# Shaping a minibinder against a bacterial cupin protein

The starting design is a 66-residue minibinder that lays its first two helices against a bacterial cupin type-2 domain-containing protein, mostly along the target's loops.

Target sequence: MTTIPKIPRRIVTGHKNGKSVIAEDAIVNNVSEDFPGLVISDIWSTDSMPVDLEKETRIPNTAIPHTPVNGSYFRYVHIPPDKDLGIMPTSAGEPHPLMHQTQTLDYIIILSGEIYLILEEGETLLKAGDIVVQRGTNHAWSNRSDTPCIQLAILLDAKK

Starting binder: SEKEWHERMYRSAMNGLSYRIKNGKIDEEWVEKYRKFLLKRGKYYTPEQRERFRKLIEKAEEAVAR

The predicted pose of the binder on its target:
């Protein structure tokens, strides 16, 4: 049974006549699904540090979203079970098909479901409420369960 | 490497589409997801890989039409 991807509500605050207000209140509309079944909702991005509070930098709707240089990328990810992505159990020594690396510091929270974080050496099961600080390491997410995992991720552009 | 990454994505996408056809988990929404994948990612694949993928999409389209 195919589940419908959850797309979150996003509230953005701002100012009107010098007073704090709700500037946006809507279901996220910048959603990508470059790999079938893997759905990413773009929440916010920044392109400087310190952050310019008057500026939003949108991530282009491309096959591989990139964290802006000197900036950040805030996303909400629907990760279906591996079997629904066509990912079969791998042979010993063969990397998970979606193993990858970015030059970012990532703050990751599992909001619902469960998922394995796979590194070159070692793996660990994560459940709702678990937190990861990913320091630019080669990694994969493997959902070995029968239900989707919802992951919240904040990626900060990093230097080596 | 980048080449290995694209190769793994190709295999996973082919396996996923094949799995959905075999298990009756294919509908027009999923066919469109795979069409979009090939459109965006096809430049990284050989002509033979693209044609093989296209034929599998056609098989999916036939399954949905029933």
């Amino acid at each position: 049974m195919t589940t419908i991807p959850k797309i979150p509500r996003r509230i953005v605050t701002g100012h009107k006549n010098g007073k704090s207000v709700i500037a946006e209140d809507a279901i996220v509309n910048n959603v990508s699904e470059d790999f079938p079944g893997l759905v990413i909702s773009d929440i916010w991005s920044t392109d400087s540090m310190p952050v310019d509070l008057e500026k939003e930098t949108r991530i282009p709707n491309t096959a591989i979203p990139h964290t802006p240089v000197n900036g950040s990328y805030f996303r909400y990810v629907h990760i279906p079970p591996d079997k629904d992505l066509g990912i079969m159990p791998t042979s010993a020594g063969e990397p998970h098909p979606l193993m990858h690396q970015t030059q970012t510091l990532d703050y990751i929270i599992i909001l619902s479901g469960e998922i394995y974080l796979i590194l070159e050496e070692g793996e660990t099961l994560l459940k709702a409420g678990d937190i990861v600080v990913q320091r630019g390491t080669n990694h994969a997410w493997s959902n070995r369960s029968d239900t989707p995992c919802i992951q919240l991720a904040i990626l900060l552009d990093a230097k080596k | 490497s980048e080449k290995e990454w694209h190769e793994r994505m190709y295999r996973s996408a082919m396996n996923g589409l094949s799995y959905r056809i075999k298990n009756g988990k294919i509908d027009e929404e999923w066919v469109e997801k795979y069409r979009k994948f090939l459109l965006k990612r096809g430049k990284y694949y050989t002509p033979e890989q693209r044609e093989r993928f296209r034929k599998l999409i056609e098989k999916a389209e036939e399954a949905v039409a029933r």

On binder helix 1, W5 and R8 meet the target around P97 and L98, while M9 and S12 touch target F35. On helix 2, W30, Y34 and F37 gather around target P36, and K33 and K40 form salt bridges with target E33 and D34. All structures and effects described here come from computer predictions evaluated at the interface, not from measurements.

Each trial mutates the current lead, the best binder so far.

## Helix 1 and its arginines

What happens with R8→H and A13→R, given that R8 lies against target P97 and hydrogen-bonds to the backbone there and at M99, while A13 grazes target F35? Predicted binding weakens sharply, and the binder cannot be placed reliably. Histidine may fall short of the backbone, or arginine may crowd F35.

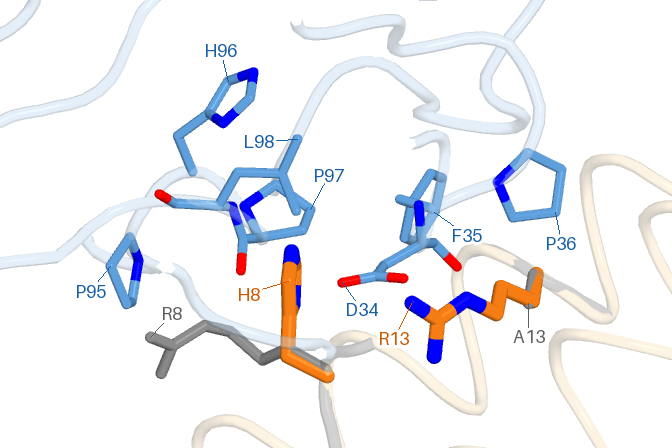
R8→H and A13→R overlaid on the earlier pose, with old side chains gray, new ones orange and target residues, including F35 and P97, blue. These views use one predicted model apiece and draw its polar contacts as dashes; the description keeps to bonds found in a majority of the models.

Binder R11 forms a salt bridge with target E94, so what does R11→V do? It is predicted to weaken binding greatly, leaving no trustworthy placement. Valine cannot pair with glutamate, and the starting interface may depend on that attraction.

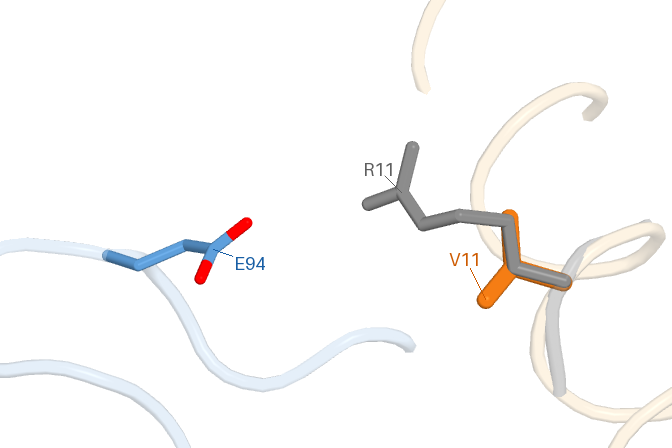
R11→V beside target E94, overlaid on the earlier pose.

How does the design respond to R20→Y, which replaces an arginine hydrogen-bonded to target T2? Modelled binding is much weaker. The binder's position becomes uncertain, perhaps because a rigid, neutral ring lacks arginine's flexible reach and charge.

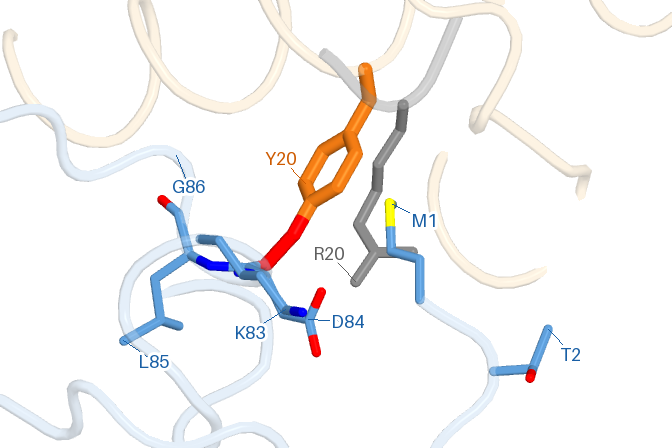
R20→Y near target T2, K83 and D84.

## Helix 2 and the polar contacts around it

Suppose R20→Y comes with W30→K, altering both the bond to target T2 and a tryptophan resting against target T2, P36 and G37? The pair is predicted to weaken binding severely, with no dependable arrangement. Lysine supplies a positive charge elsewhere, but apparently cannot make up for the lost arginine and ring.

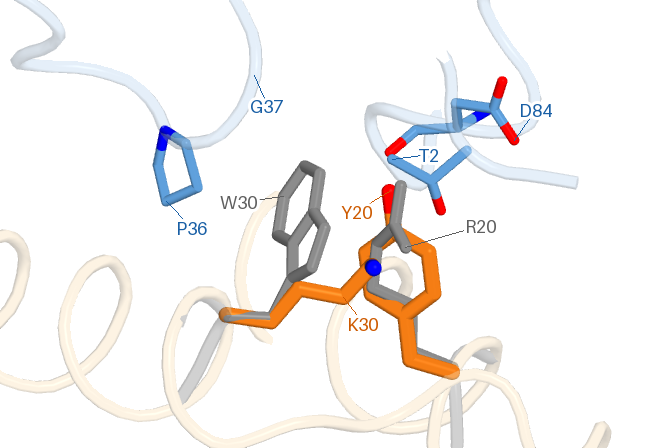
R20→Y and W30→K on the earlier pose, with target T2, P36, G37 and D84.

What about R8→D and K40→E, where R8 bonds to the target backbone and K40 pairs with target D34? Expected binding falls steeply, and the placement is unresolved. Both charge reversals could contribute: aspartate cannot donate arginine's hydrogen bonds, and glutamate may repel D34.

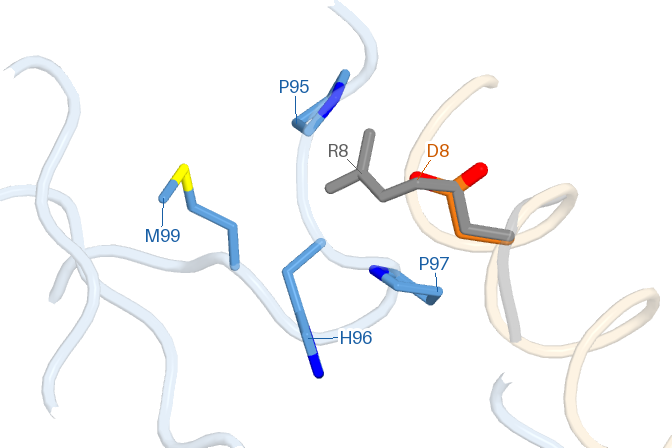
R8→D on the earlier pose, near target P97 and M99.

What does W30→Q do alone, at the contact with target T2, P36 and G37? This trial is predicted to weaken binding by a wide margin. No reliable complex emerges, suggesting that a polar amide is a poor substitute for nonpolar surface beside the proline.

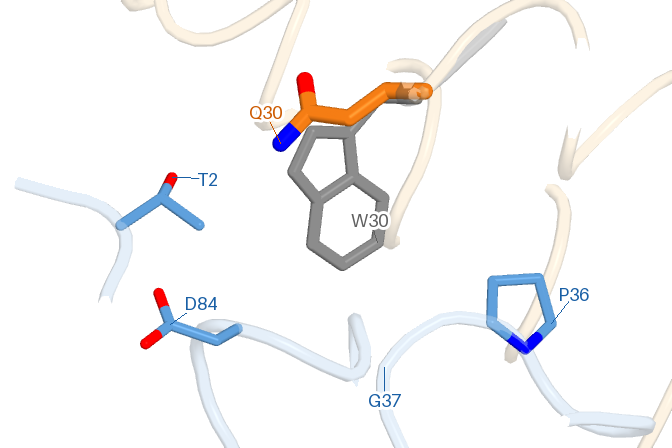
W30→Q on the earlier pose, beside target T2, P36 and G37.

Binder K33 pairs with target E33, and R41 bonds to the backbone of target A63, so how do K33→R and R41→E fare? They are predicted to weaken binding, and the binder's location is unclear. The first mutation keeps its charge, whereas the second removes a hydrogen-bond donor, though either could be responsible.

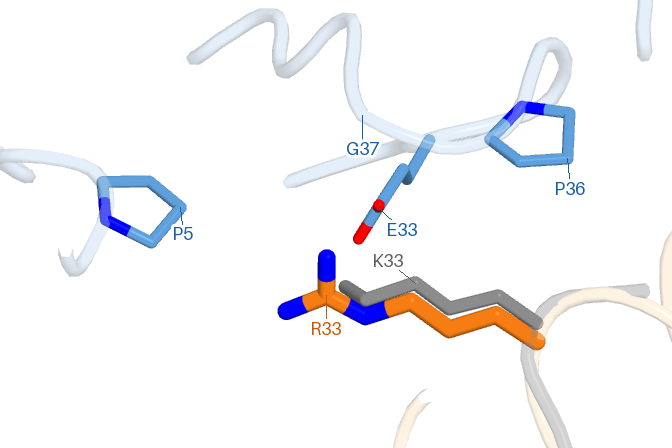
K33→R on the earlier pose, near target E33 and P36.

What follows from R8→K and K33→F, which alter the backbone bonds to target P97 and M99 and the salt bridge to target E33? Predicted binding weakens, so the starting design remains the current lead. There is no reliable geometry to inspect, but phenylalanine cannot form a salt bridge, and lysine may span the backbone sites less well.

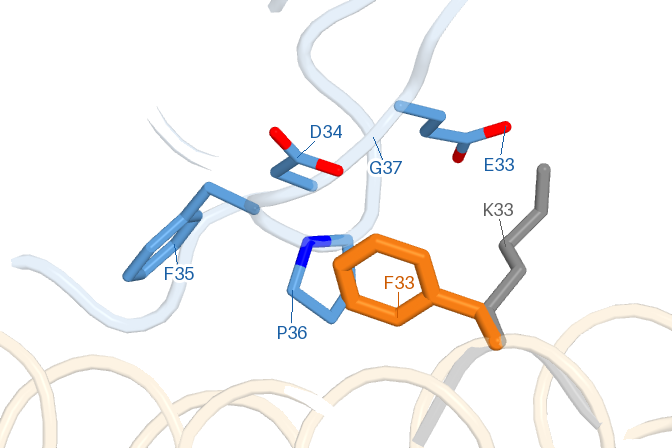
K33→F on the earlier pose, along target residues E33 to G37.

## Around target F35 and P36

Binder S12 touches target F35, and Y34 rests on target P36, so what comes of S12→M with Y34→F? The pair is predicted to strengthen binding greatly, and both mutations enter the current lead. M12 reaches target F35, L85, I87 and L98, while F34 keeps the proline contact and binder W5 loses target H100. Methionine probably fills a nonpolar hollow that serine leaves open.

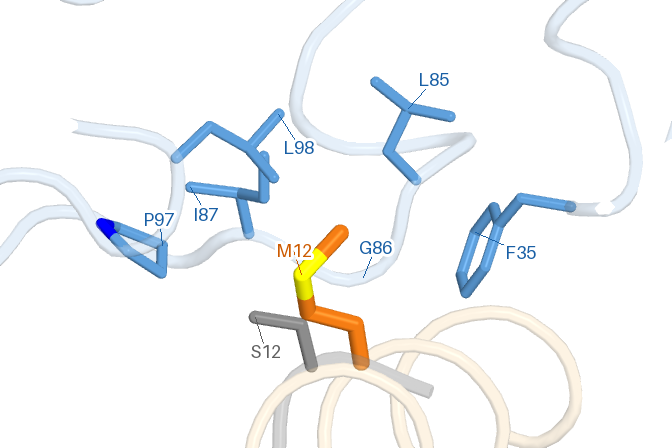
S12→M among target F35, L85, I87, P97 and L98.

What if M12→S, in that nonpolar cluster, accompanies K33→N, at a lysine now touching target P36 as well as E33? Modelled binding drops heavily, and the binder has no convincing position. Lost packing and a lost salt bridge are both plausible causes.

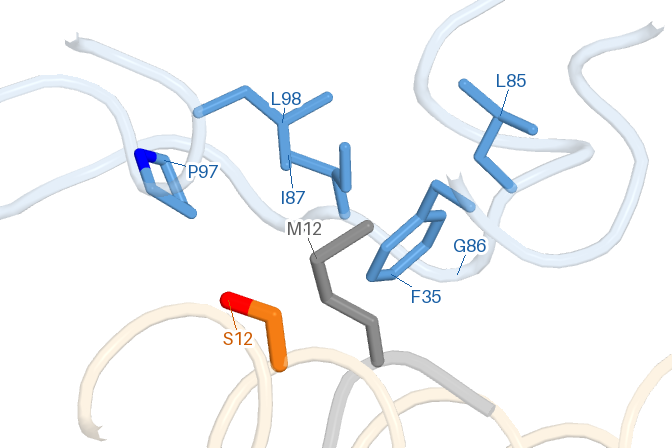
M12→S near target F35, L85, I87 and L98.

And how does M12→S behave alone, facing target F35, L85, I87 and L98? It too is predicted to weaken binding greatly. Serine retains only F35, and binder N15 loses target G86, although W5 regains target H100 and R20 bonds to the backbone of target D84. Because binder F34 stays in place, this trial isolates the value of methionine, most likely its long nonpolar reach.

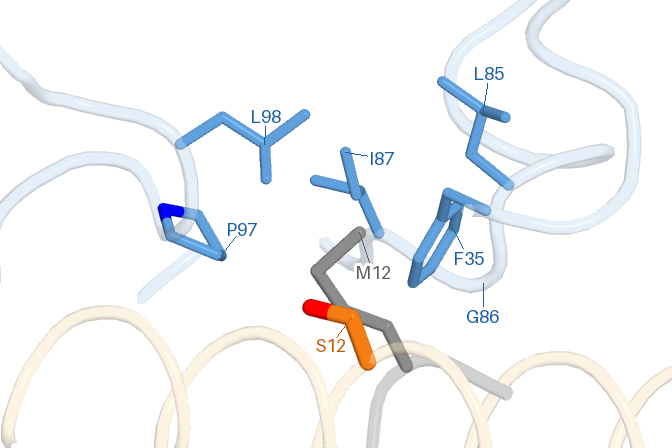
M12→S with target F35, I87, P97 and L98 around it.

## Beside target D84 and D34

In the current lead, R20 forms a salt bridge with target D84 and F34 meets target P36, so what do R20→H and F34→M bring? Binding is predicted to weaken substantially. H20 bonds to the D84 backbone and M34 still meets P36. Binder K25 and F37 gain contacts with target D84 and D34 respectively, while W30 loses target G37. These exchanges do not readily explain so large a drop.

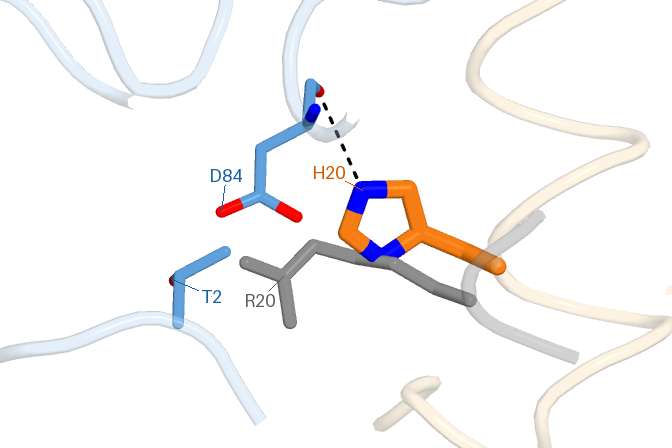
R20→H with target T2 and D84.

What is the effect of R41→F, at an arginine that now pairs with target D34? It is predicted to strengthen binding and joins the current lead. The ring lies against D34 in place of the salt bridge. An exposed charge pair competes with water, so packing may be worth more here.

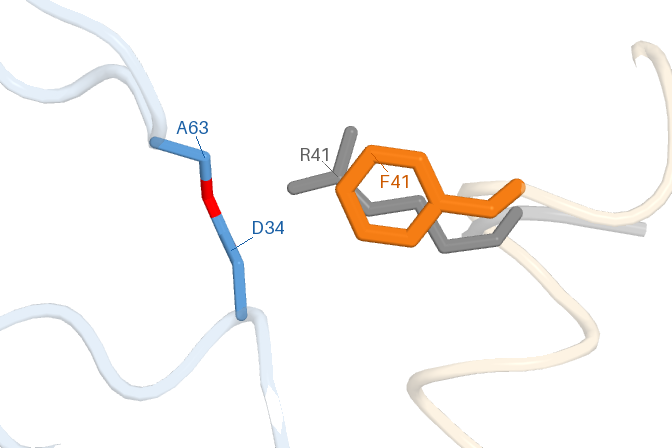
R41→F beside target D34 and A63.

How about N15→K and K33→R, where N15 touches target G86 and K33 meets target E33 and P36? The prediction is much weaker binding. K15 keeps G86, and R33 keeps the E33 salt bridge, but it loses P36 and sits near the positive charge of target K6. Poorer packing or repulsion may matter, though the added lysine could also contribute.

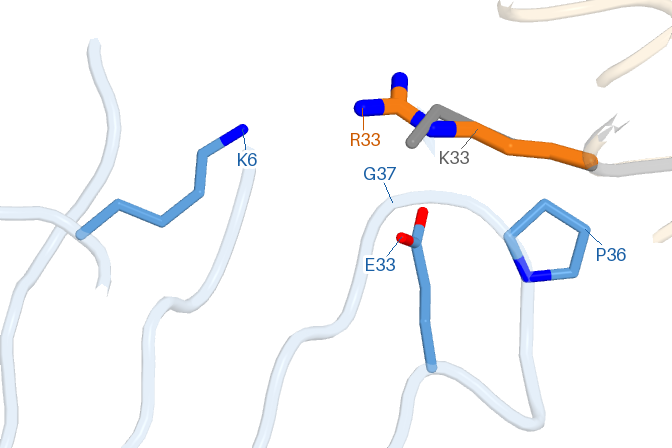
K33→R among target K6, E33, P36 and G37.

## Along both helices

Binder R11 now has no stable target partner, while W30 lies against target P36 and G37, so what do R11→V and W30→M do together? They are predicted to strengthen binding, and both are carried forward. V11 makes no lasting contact, and M30 only brushes P36. Binder Y19 and R20 now lean on target D84, with R20 trading its salt bridge for a backbone hydrogen bond.

Removing the bulky ring may let this edge settle, although neither mutation is isolated here. Valine is perhaps tolerated now because the bridge to target E94 is already gone.

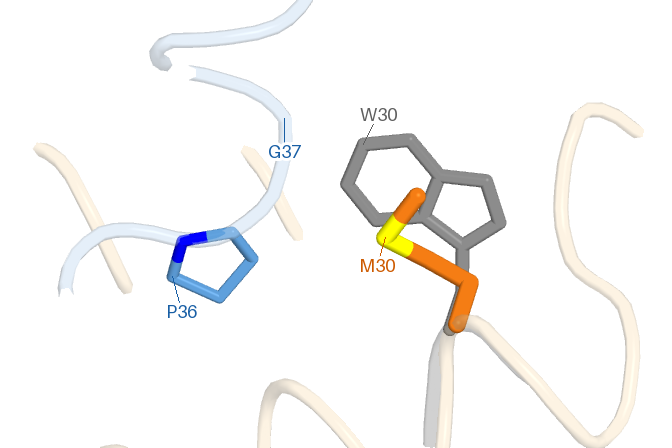
W30→M next to target P36 and G37.

What happens with G16→M and F34→W, where the glycine skims target residues K83 to G86 and the phenylalanine rests on target P36? Computed binding weakens sharply. M16 reaches target F35 and L85, and W34 keeps P36, but the binder shifts. Its F41 gains target A63, while R8 and M12 lose packing against target P97 and A13 leaves F35. The extra bulk probably displaces a surface that already fits.

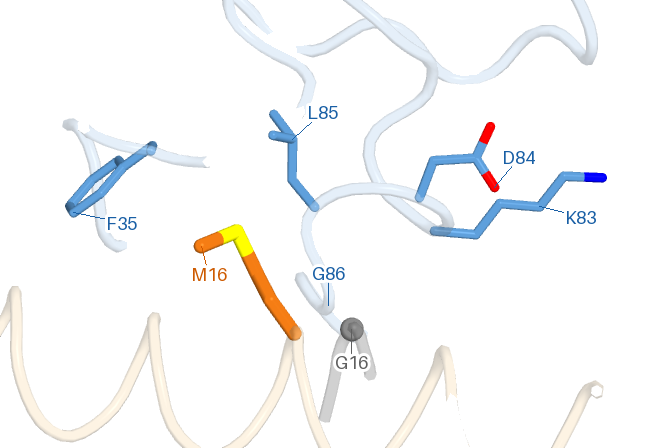
G16→M near target F35 and residues K83 to G86.

Where do R20→A and M30→A take the design, given R20's hold on target D84 and M30's light touch on target P36? They are predicted to weaken binding greatly. A30 meets target M1 and A20 merely grazes it, while binder Y19 also loses D84. The likely cost is the loss of contacts around that aspartate.

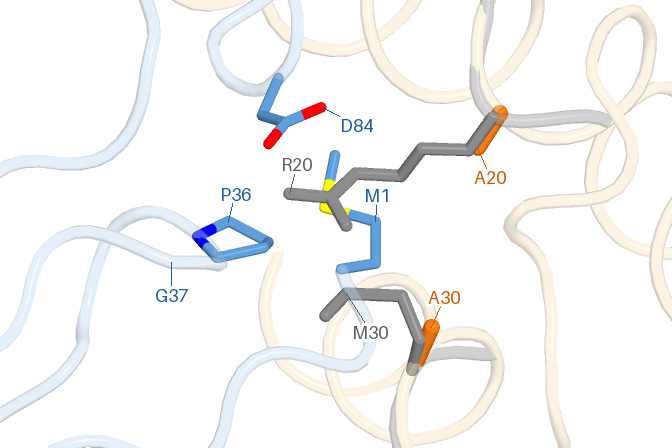
R20→A and M30→A with target M1, P36, G37 and D84.

What of R8→K and F41→M, where R8 touches and hydrogen-bonds to target P97 and F41 lies against target D34? Predicted binding is essentially unchanged, and the current lead stays. K8 touches P97 without the hydrogen bond, M41 finds no steady partner, and binder K40 loses its packing against D34. These contacts may be dispensable once the rest of the interface fits.

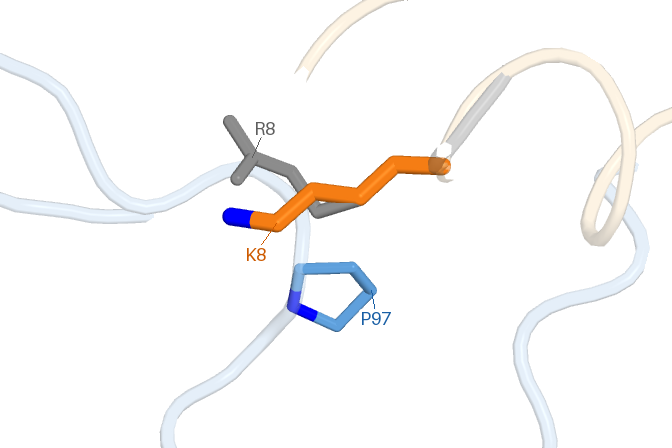
R8→K beside target P97.

## The whole interface

The best design carries R11→V, S12→M, W30→M, Y34→F and R41→F. Its interface is modelled with confidence, and it is predicted to bind far more strongly than the starting design.

Final binder: SEKEWHERMYVMAMNGLSYRIKNGKIDEEMVEKFRKFLLKFGKYYTPEQRERFRKLIEKAEEAVAR

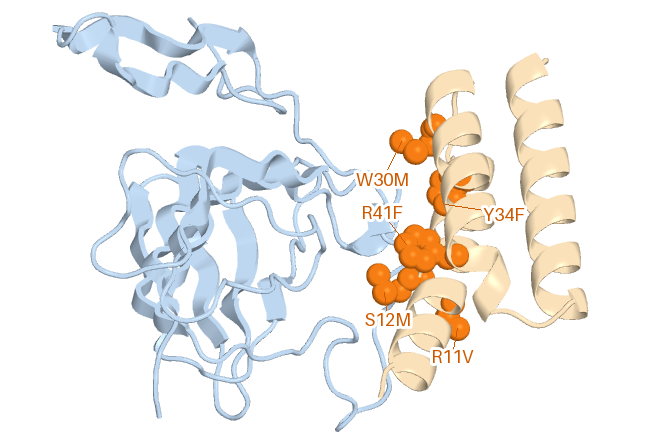
The final complex, with the target pale blue, the binder pale orange and side chains that differ from the start as orange spheres.

The predictions favor a nonpolar center built around target F35 and P36. The clearest preference is for a long hydrophobic side chain at binder position 12, where methionine reaches target F35, I87, P97 and L98. Binder M9, A13 and F37 help enclose F35, F34 covers P36, and W5 meets target I64 and L98.

Around that center, the favored design holds target D84 with Y19, R20 and K25, and pairs K33 and K40 with target E33 and D34. Phenylalanine is preferred to arginine at binder position 41, although methionine there does about as well alongside lysine at position 8. Methionine suits position 30 in the final setting.

The predictions argue against serine at binder position 12, polar replacements at 30, and added bulk at 16 and 34 together. Every trial replacing binder R20 or K33, or making position 8, 40 or 41 acidic, also fares worse, though most involve a second mutation. What they favor overall is a binder that fills the nonpolar center without crowding it and keeps long, positive side chains beside the target's acidic rim.